The target is a four-helix bundle protein from Acidobacteriota. The site engaged by the nanobody binder spans three stretches of helix and adjoining loop: the N-terminus, a central segment and the C-terminal end.

Target sequence: MMSENPIVSKSFAFALRTVKLCRILADEHKEYTLSRELLSSGTNIGRYVKAAVSGESRESFVQNMGKALQQADITEYWLQLISFAQLLNENEYESIERDRKEIAKMLTNIVKTSRGKL

Starting nanobody: QVQLVESGGGMVQPGGSLRLSCAASGFTSNALLMSWVRRAPGKGPEWVSVIFAASGGTSYADSVEGRFTISRDNAKNTLYLQMNSLKPEDTALYYCARLEFDEDGDAHEYWGQGTQVTVSS

Predicted starting complex, target first:
């Protein structure tokens, strides 16, 4: 039996981390607007990864992995904004940004490799 | 070390059939997708067929749809291409390709050395 691919497992774990962070933003900071945006982009990374590996064509695989990468980039924007607004301390920001960056690097590599010239 | 080895190529007459095999060894994680690619004389490469390892979903180039079938035997770690109703235009070197992550989390597309299919009367 084949084991789960790292991009699938890591993007799901990041989505769970995003859910937990957004709960903290809502409960401790009473911030609901930025937390909604972060939740959407942070969980959509994994959603598009799932769509890619469940797709019916190489074109749809590449397209969905590209969408996942766009969501990872959008997540960086929201994390930076939330950190700058002092709703996330520096240690927490660095920790989740490290995870986001790893996923973004993996997604970049998938897109470049899967679009590769024959 | 990882390896993909194609076999099953040969000469057939138009209308004939061949079954290509691609045996995979040395891989430590699941493929994201596996593919057949062909390179015809004087032409660039063409994606022939794709199978998604997790879902089992398949896709075919318009030129082979209805005639070719991609399949996989997970127990043997082998990819197949059943080629029916072969035409002279199907003459090409056929490669197996596999996209997966290595142990460091980097995506790589691995290629076999190819097997020749020649369709002529």
């Amino acid at each position: 039996m084949m084991s789960e691919n790292p991009i699938v497992s890591k993007s799901f774990a990041f989505a769970l981390r995003t859910v937990k962070l957004c709960r903290i933003l809502a409960d401790e900071h009473k911030e609901y607007t930025l937390s909604r945006e972060l939740l959407s982009s942070g969980t959509n990374i994994g959603r598009y990864v799932k769509a890619a590996v469940s797709g019916e064509s190489r074109e749809s695989f590449v397209q969905n992995m590209g969408k996942a990468l766009q969501q990872a980039d959008i997540t960086e924007y929201w994390l930076q904004l939330i950190s700058f607004a002092q709703l996330l301390n520096e240690n927490e920001y660095e920790s989740i940004e490290r995870d986001r960056k790893e996923i973004a690097k993996m997604l970049t590599n998938i897109v470049k490799t899967s679009r590769g010239k024959l | 070390q990882v390896q993909l080895v194609e076999s099953g190529g040969g000469m057939v007459q138009p209308g004939g059939s061949l079954r290509l095999s691609c045996a995979a060894s040395g891989f430590t994680s699941n493929a994201l997708l596996m593919s057949w690619v062909r390179r015809a004389p004087g032409k660039g490469p063409e994606w022939v067929s794709v199978i998604f390892a997790a879902s089992g979903g398949t896709s075919y180039a318009d030129s082979v749809e209805g005639r070719f079938t991609i399949s996989r035997d997970n127990a043997k770690n082998t990819l197949y291409l059943q080629m029916n109703s072969l035409k002279p235009e199907d003459t090409a070197l056929y490669y197996c390709a596999r996209l997966e992550f290595d142990e460091d989390g980097d995506a790589h597309e691995y290629w076999g050395q190819g097997t020749q299919v020649t369709v002529s009367s």

All structures and binding outcomes here are computed predictions, not measurements.

At the start, binder L32, L33, F52 and L99, drawn from all three CDRs, gather around target F61. CDR3 also lies against the target's C-terminal helix, binder E109 forms a salt bridge with target R58, and the framework covers target L118. This design is the current lead until a variant outranks it.

## Variant 1: A31S and L99W

A31S with L99W is disfavored by the calculation. In the current lead, binder A31 grazes target N5, while binder L99 rests against target F61 and T113. The variant has no reliable pose. Tryptophan may be too bulky for leucine's place, but the two mutations cannot be judged separately.

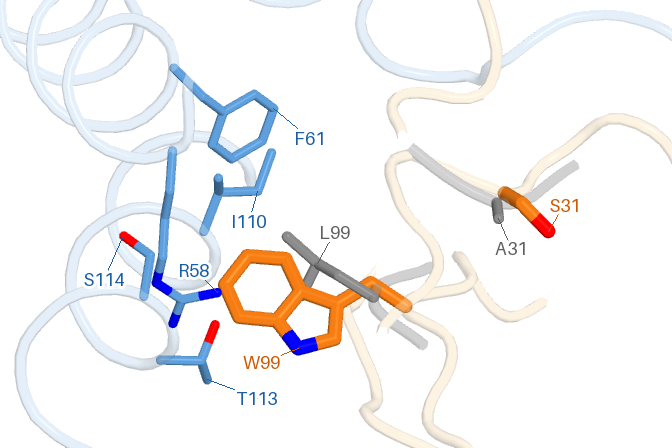
L99W and A31S, with old side chains in gray, new ones in orange, and target residues including F61 and T113 in blue. Each close-up shows one of several predicted models, with close polar atoms joined by dashes; the text counts only contacts that most of the models share.

## Variant 2: L99Q and D106R

The calculation disfavors L99Q with D106R, and the binder cannot be placed confidently. Glutamine puts a polar amide where leucine meets target F61, plausibly weakening a hydrophobic contact. Arginine reverses the charge at a position that only brushes target N109, and may also contribute.

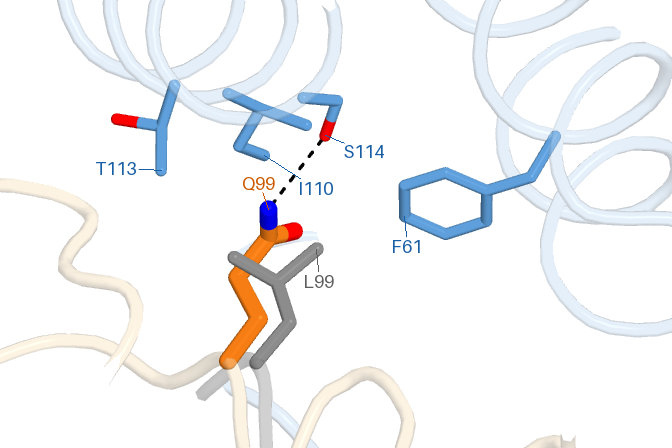
L99Q beside target F61, I110, T113 and S114.

## Variant 3: D106Q and A107N

Together, D106Q and A107N are disfavored. Binder D106 makes little contact, but A107 sits against target N109 and I110, its backbone hydrogen-bonded to target N109 and T113. So close an approach may leave little room for asparagine, though there is no dependable pose to confirm this.

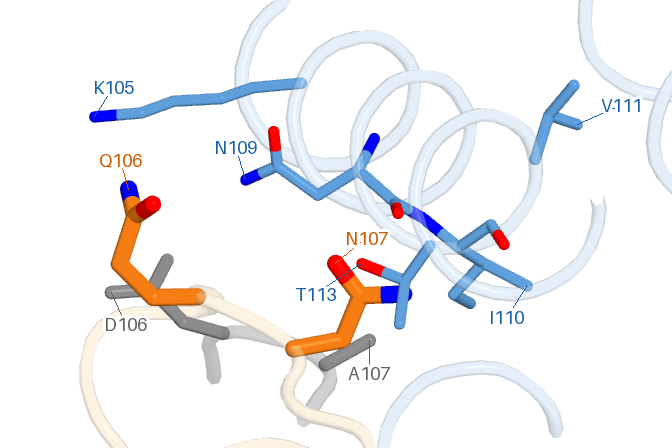
A107N and D106Q near target N109, I110 and T113.

## Variant 4: F52Y and E109A

Pairing F52Y with E109A is disfavored, and the resulting pose is uncertain. Binder F52 lies across target V53, G55, E56, S57 and F61, where tyrosine's extra hydroxyl would need accommodating. Alanine cannot keep the salt bridge to target R58. Either change could be responsible.

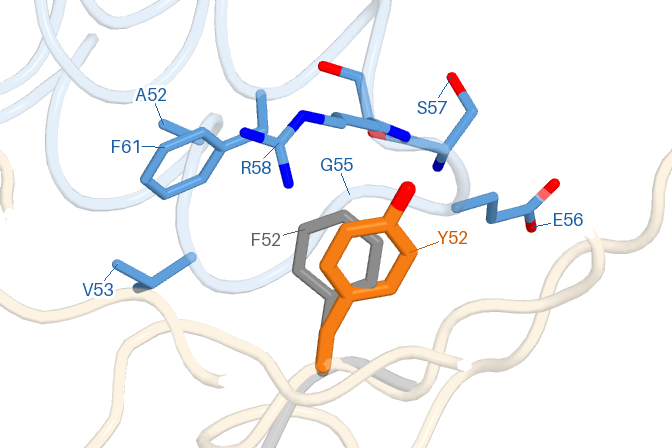
F52Y, with the variant laid onto the earlier pose, near target V53, E56 and F61.

## Variant 5: S55R and D106N

The calculation is essentially indifferent to S55R with D106N, so the current lead stays. Binder S55 packs against target S54, which arginine only skims, and binder position 106 keeps its faint contact with target N109. Binder N30 loses a hydrogen bond to the backbone of target S3, with no evident net cost.

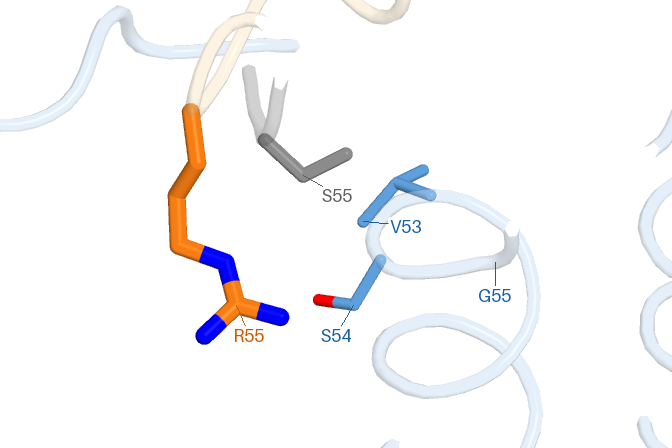
S55R beside target V53, S54 and G55.

## Variant 6: L99F and A107I

L99F plus A107I is disfavored and yields no trustworthy pose. Both mutations enlarge hydrophobic residues that already touch the target's C-terminal helix around T113. Crowding is a reasonable inference: extra nonpolar surface helps only where there is room for it.

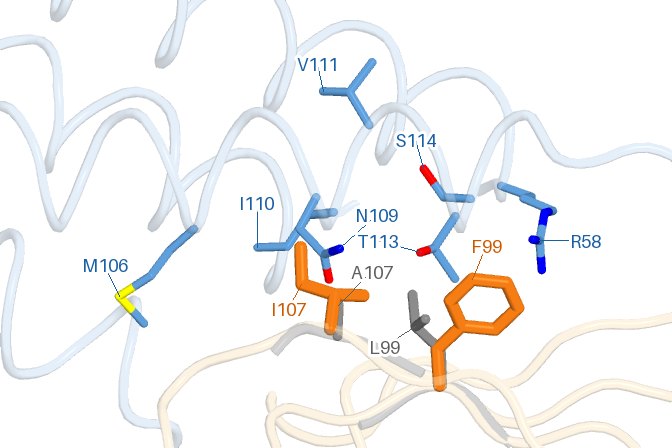
A107I and L99F, with the variant laid onto the earlier pose, near target N109, I110 and T113.

## Variant 7: L32S and L33Y

With L32S and L33Y, the design is disfavored by the calculation. Both binder leucines contact target F61, and L32 also reaches target N5. Serine removes nonpolar surface while tyrosine adds bulk and a hydroxyl. Either might disturb this cluster, but the new contacts cannot be read with confidence.

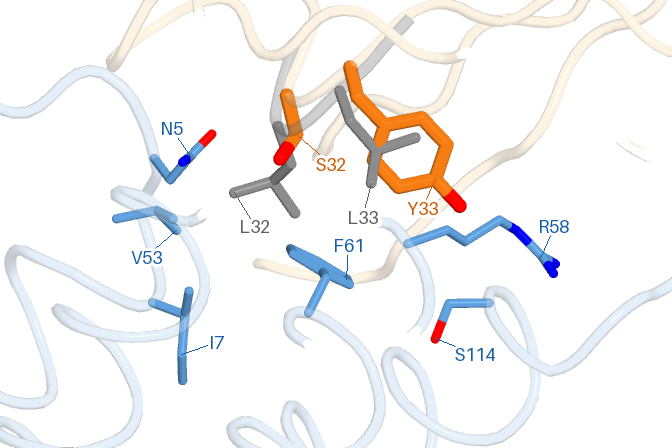
L32S and L33Y near target N5, R58 and F61.

## Variant 8: F52N and T58R

F52N with T58R is favored by the calculation, and both enter the current lead. Binder N52 gives up the ring's broad packing, retaining target V53, and hydrogen-bonds to the backbone of target A52, V53 and G55. An amide suits the backbone groups exposed where a helix ends. Binder R58 lightly touches target E56, where threonine has no steady contact, and may add charge attraction. The gain belongs to the pair.

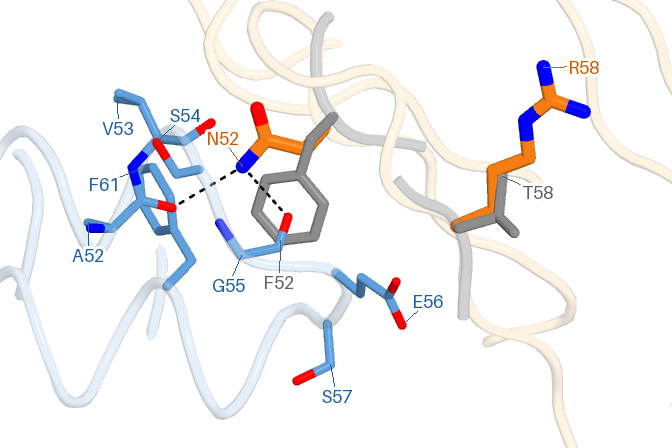
F52N and T58R beside target A52, V53, G55 and E56.

## Variant 9: A54I and G57K

The calculation favors A54I with G57K, and both are carried forward. Alanine hardly reaches target V53, whereas isoleucine packs against it and target N5. Lysine firms up glycine's marginal contacts with target G55 and E56 and hydrogen-bonds to the backbone of target S54. The backbone of binder N30 also gains a bond to target N5. Both larger residues appear to fill unused space.

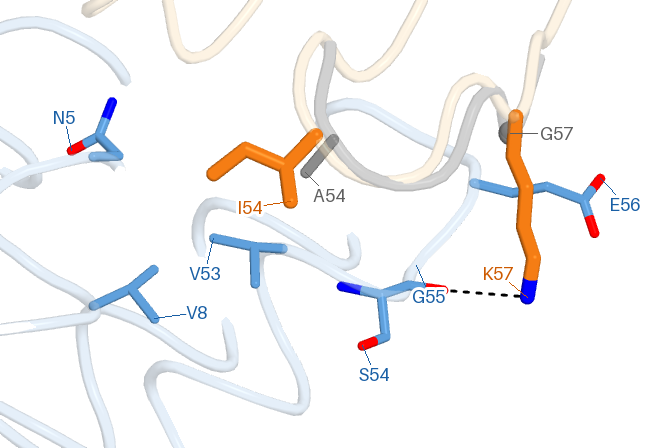
G57K and A54I near target N5, V53, S54 and E56.

## Variant 10: M34T and N52F

Combining M34T with N52F is disfavored. Phenylalanine packs along target G55 to S57 and F61 but forfeits asparagine's hydrogen bonds to target A52 and G55. Binder S55 loses its bonds to target V53 and G55, and binder L33 loses contact with target R58. Neither residue at binder position 34 steadily touches the target, though an effect on the nanobody's core is possible.

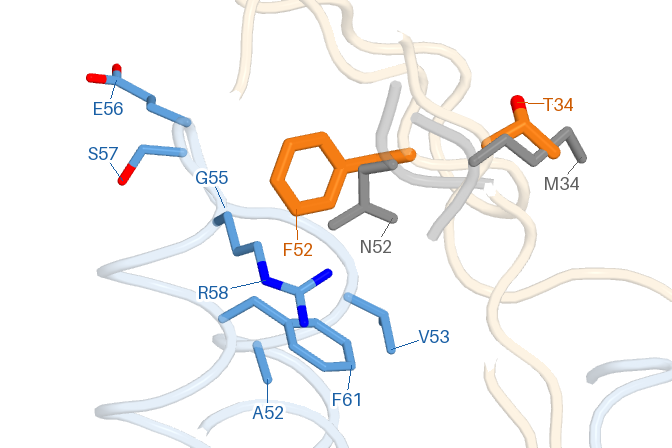
N52F and M34T, shown with target A52, G55 and F61.

## Variant 11: N52F and R58T

N52F and R58T, which restore two starting residues, are disfavored. Ring packing again replaces asparagine's hydrogen bonds, and threonine drops the light contact with target E56. Binder S55 and K57 also lose interactions with target G55. This agrees with variant 8, still without separating the two positions.

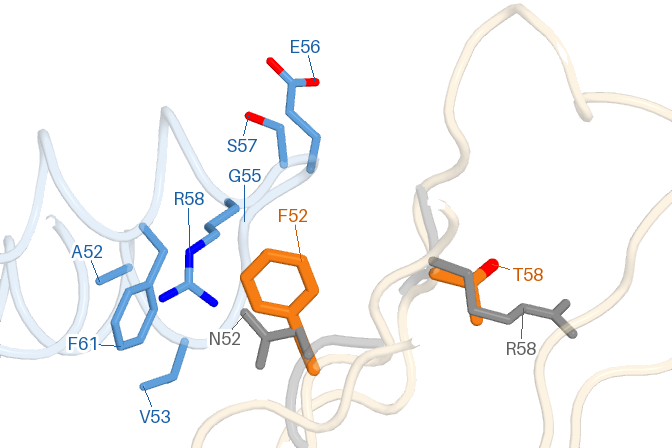
N52F and R58T near target V53, G55, E56 and F61.

## Variant 12: V50I and G105R

Relative to the current lead, V50I with G105R is disfavored. Isoleucine makes fuller contact with target R58, but arginine loses glycine's slight contact with target M106 and N109. CDR2 hydrogen bonds rearrange, and binder I54 and S59 lose their packing against target N5 and S57, respectively. One local gain may be outweighed by these scattered losses.

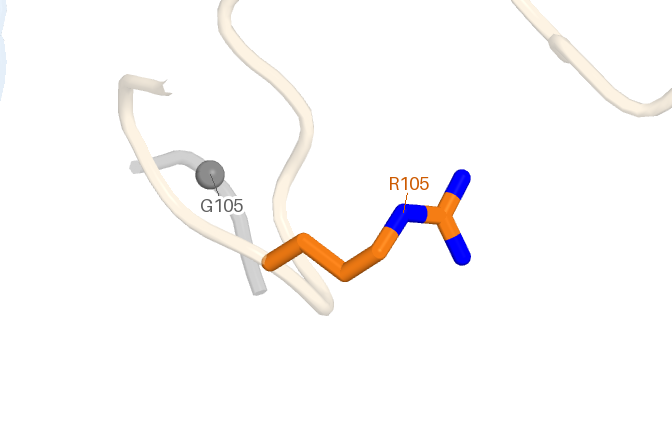
G105R, with the old binder laid onto the new pose and no target residue close enough to draw.

## Variant 13: L32P and I54Y

The calculation strongly disfavors L32P with I54Y and finds no convincing pose. In the current lead, binder L32 contacts target N5, F61 and I110, and binder I54 contacts target N5 and V53. Proline could distort CDR1, while tyrosine may overfill isoleucine's space.

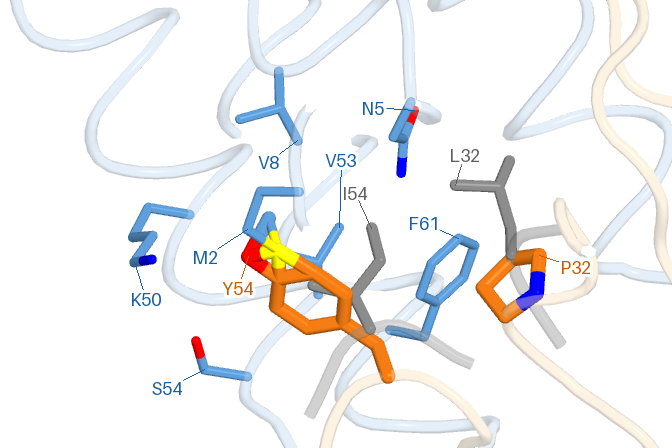
I54Y and L32P near target N5, V53 and F61.

## Variant 14: N52F and F101L

N52F with F101L is favored, and this variant becomes the current lead. Binder F52 trades hydrogen bonds for packing against target G55 to S57 and F61. Binder L101 keeps phenylalanine's partners, target P6, I7, M106 and I110, while the backbones of binder D104 and G105 gain hydrogen bonds to target K105 and N109. The smaller leucine may let CDR3 settle closer, but it is not tested alone. Since N52F is disfavored in two other pairings, its company seems to matter.

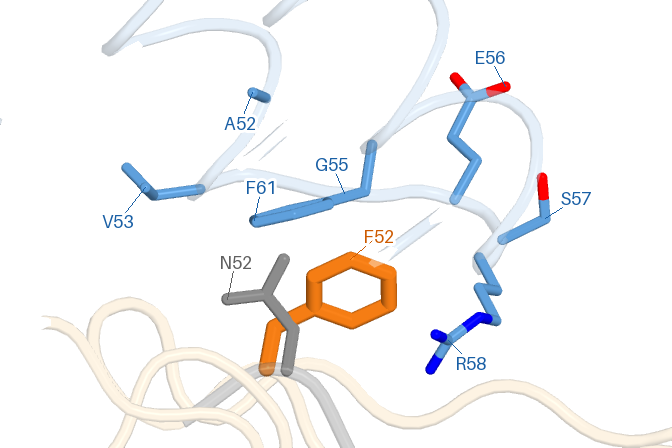
N52F beside target G55, E56, S57 and F61.

## Variant 15: L33S and D106G

L33S together with D106G is strongly disfavored, leaving the pose unresolved. Serine removes a hydrophobic partner of target F61. Binder D106 now hydrogen-bonds to target N109, and glycine deletes that side chain while probably making CDR3 more flexible. Either loss could matter.

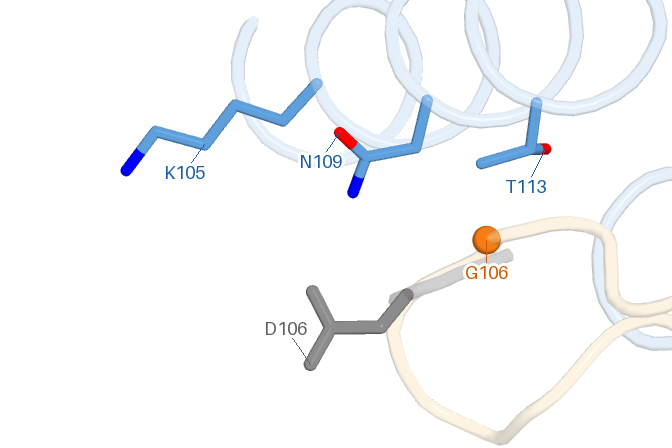
D106G near target K105, N109 and T113.

## Variant 16: I54F and L101F

The calculation disfavors I54F with L101F by a wide margin. Binder F54 keeps target V53 but exchanges target N5 for V8 and K50. Binder F101 touches the same residues as leucine, yet binder D104, G105 and D106 lose their hydrogen bonds to target K105 and N109. This fits the idea that leucine helps seat CDR3, although I54F may share responsibility.

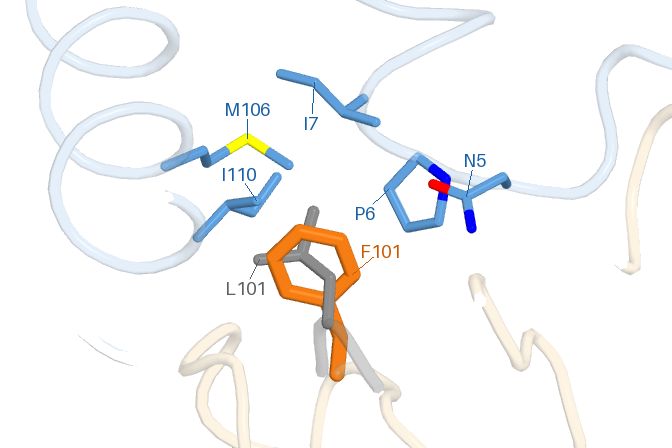
L101F among target P6, I7, M106 and I110.

## The resulting design

Variant 14 is the best overall. It has a confidently predicted interface and is strongly favored over the start. It carries A54I, G57K, T58R and F101L, with position 52 back at phenylalanine.

Final nanobody: QVQLVESGGGMVQPGGSLRLSCAASGFTSNALLMSWVRRAPGKGPEWVSVIFAISGKRSYADSVEGRFTISRDNAKNTLYLQMNSLKPEDTALYYCARLELDEDGDAHEYWGQGTQVTVSS

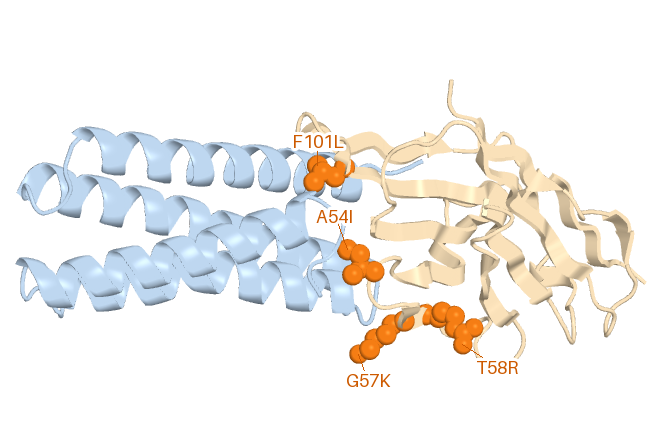
The whole final complex, with the target in pale blue, the binder in pale orange and side chains that differ from the start as orange spheres.

## What this target wants

The predictions favor a hydrophobic center of moderate-sized side chains: binder leucines 32, 33 and 99 around target F61, and L101 against target P6, I7, M106 and I110. Along the target's C-terminal helix, they favor a small binder A107 and hydrogen bonds from binder residues 104 to 107. Every lead also keeps the salt bridge from binder E109 to target R58 and the framework packing around target L118.

At the target's central helix end and loop, the preferred CDR2 combines an aliphatic I54, hydrogen bonds from S55 and K57 to the target backbone, and positive charge at binder positions 57 and 58. Binder position 52 can offer either an amide for hydrogen bonding or a phenyl ring for packing, depending on the accompanying mutations.

The predictions disfavor variants with aromatic residues at binder position 54 or 99, larger residues at 105 or 107, or polar residues or proline in place of the leucines around target F61. Because mutations come in pairs throughout, these preferences describe combinations more securely than single residues.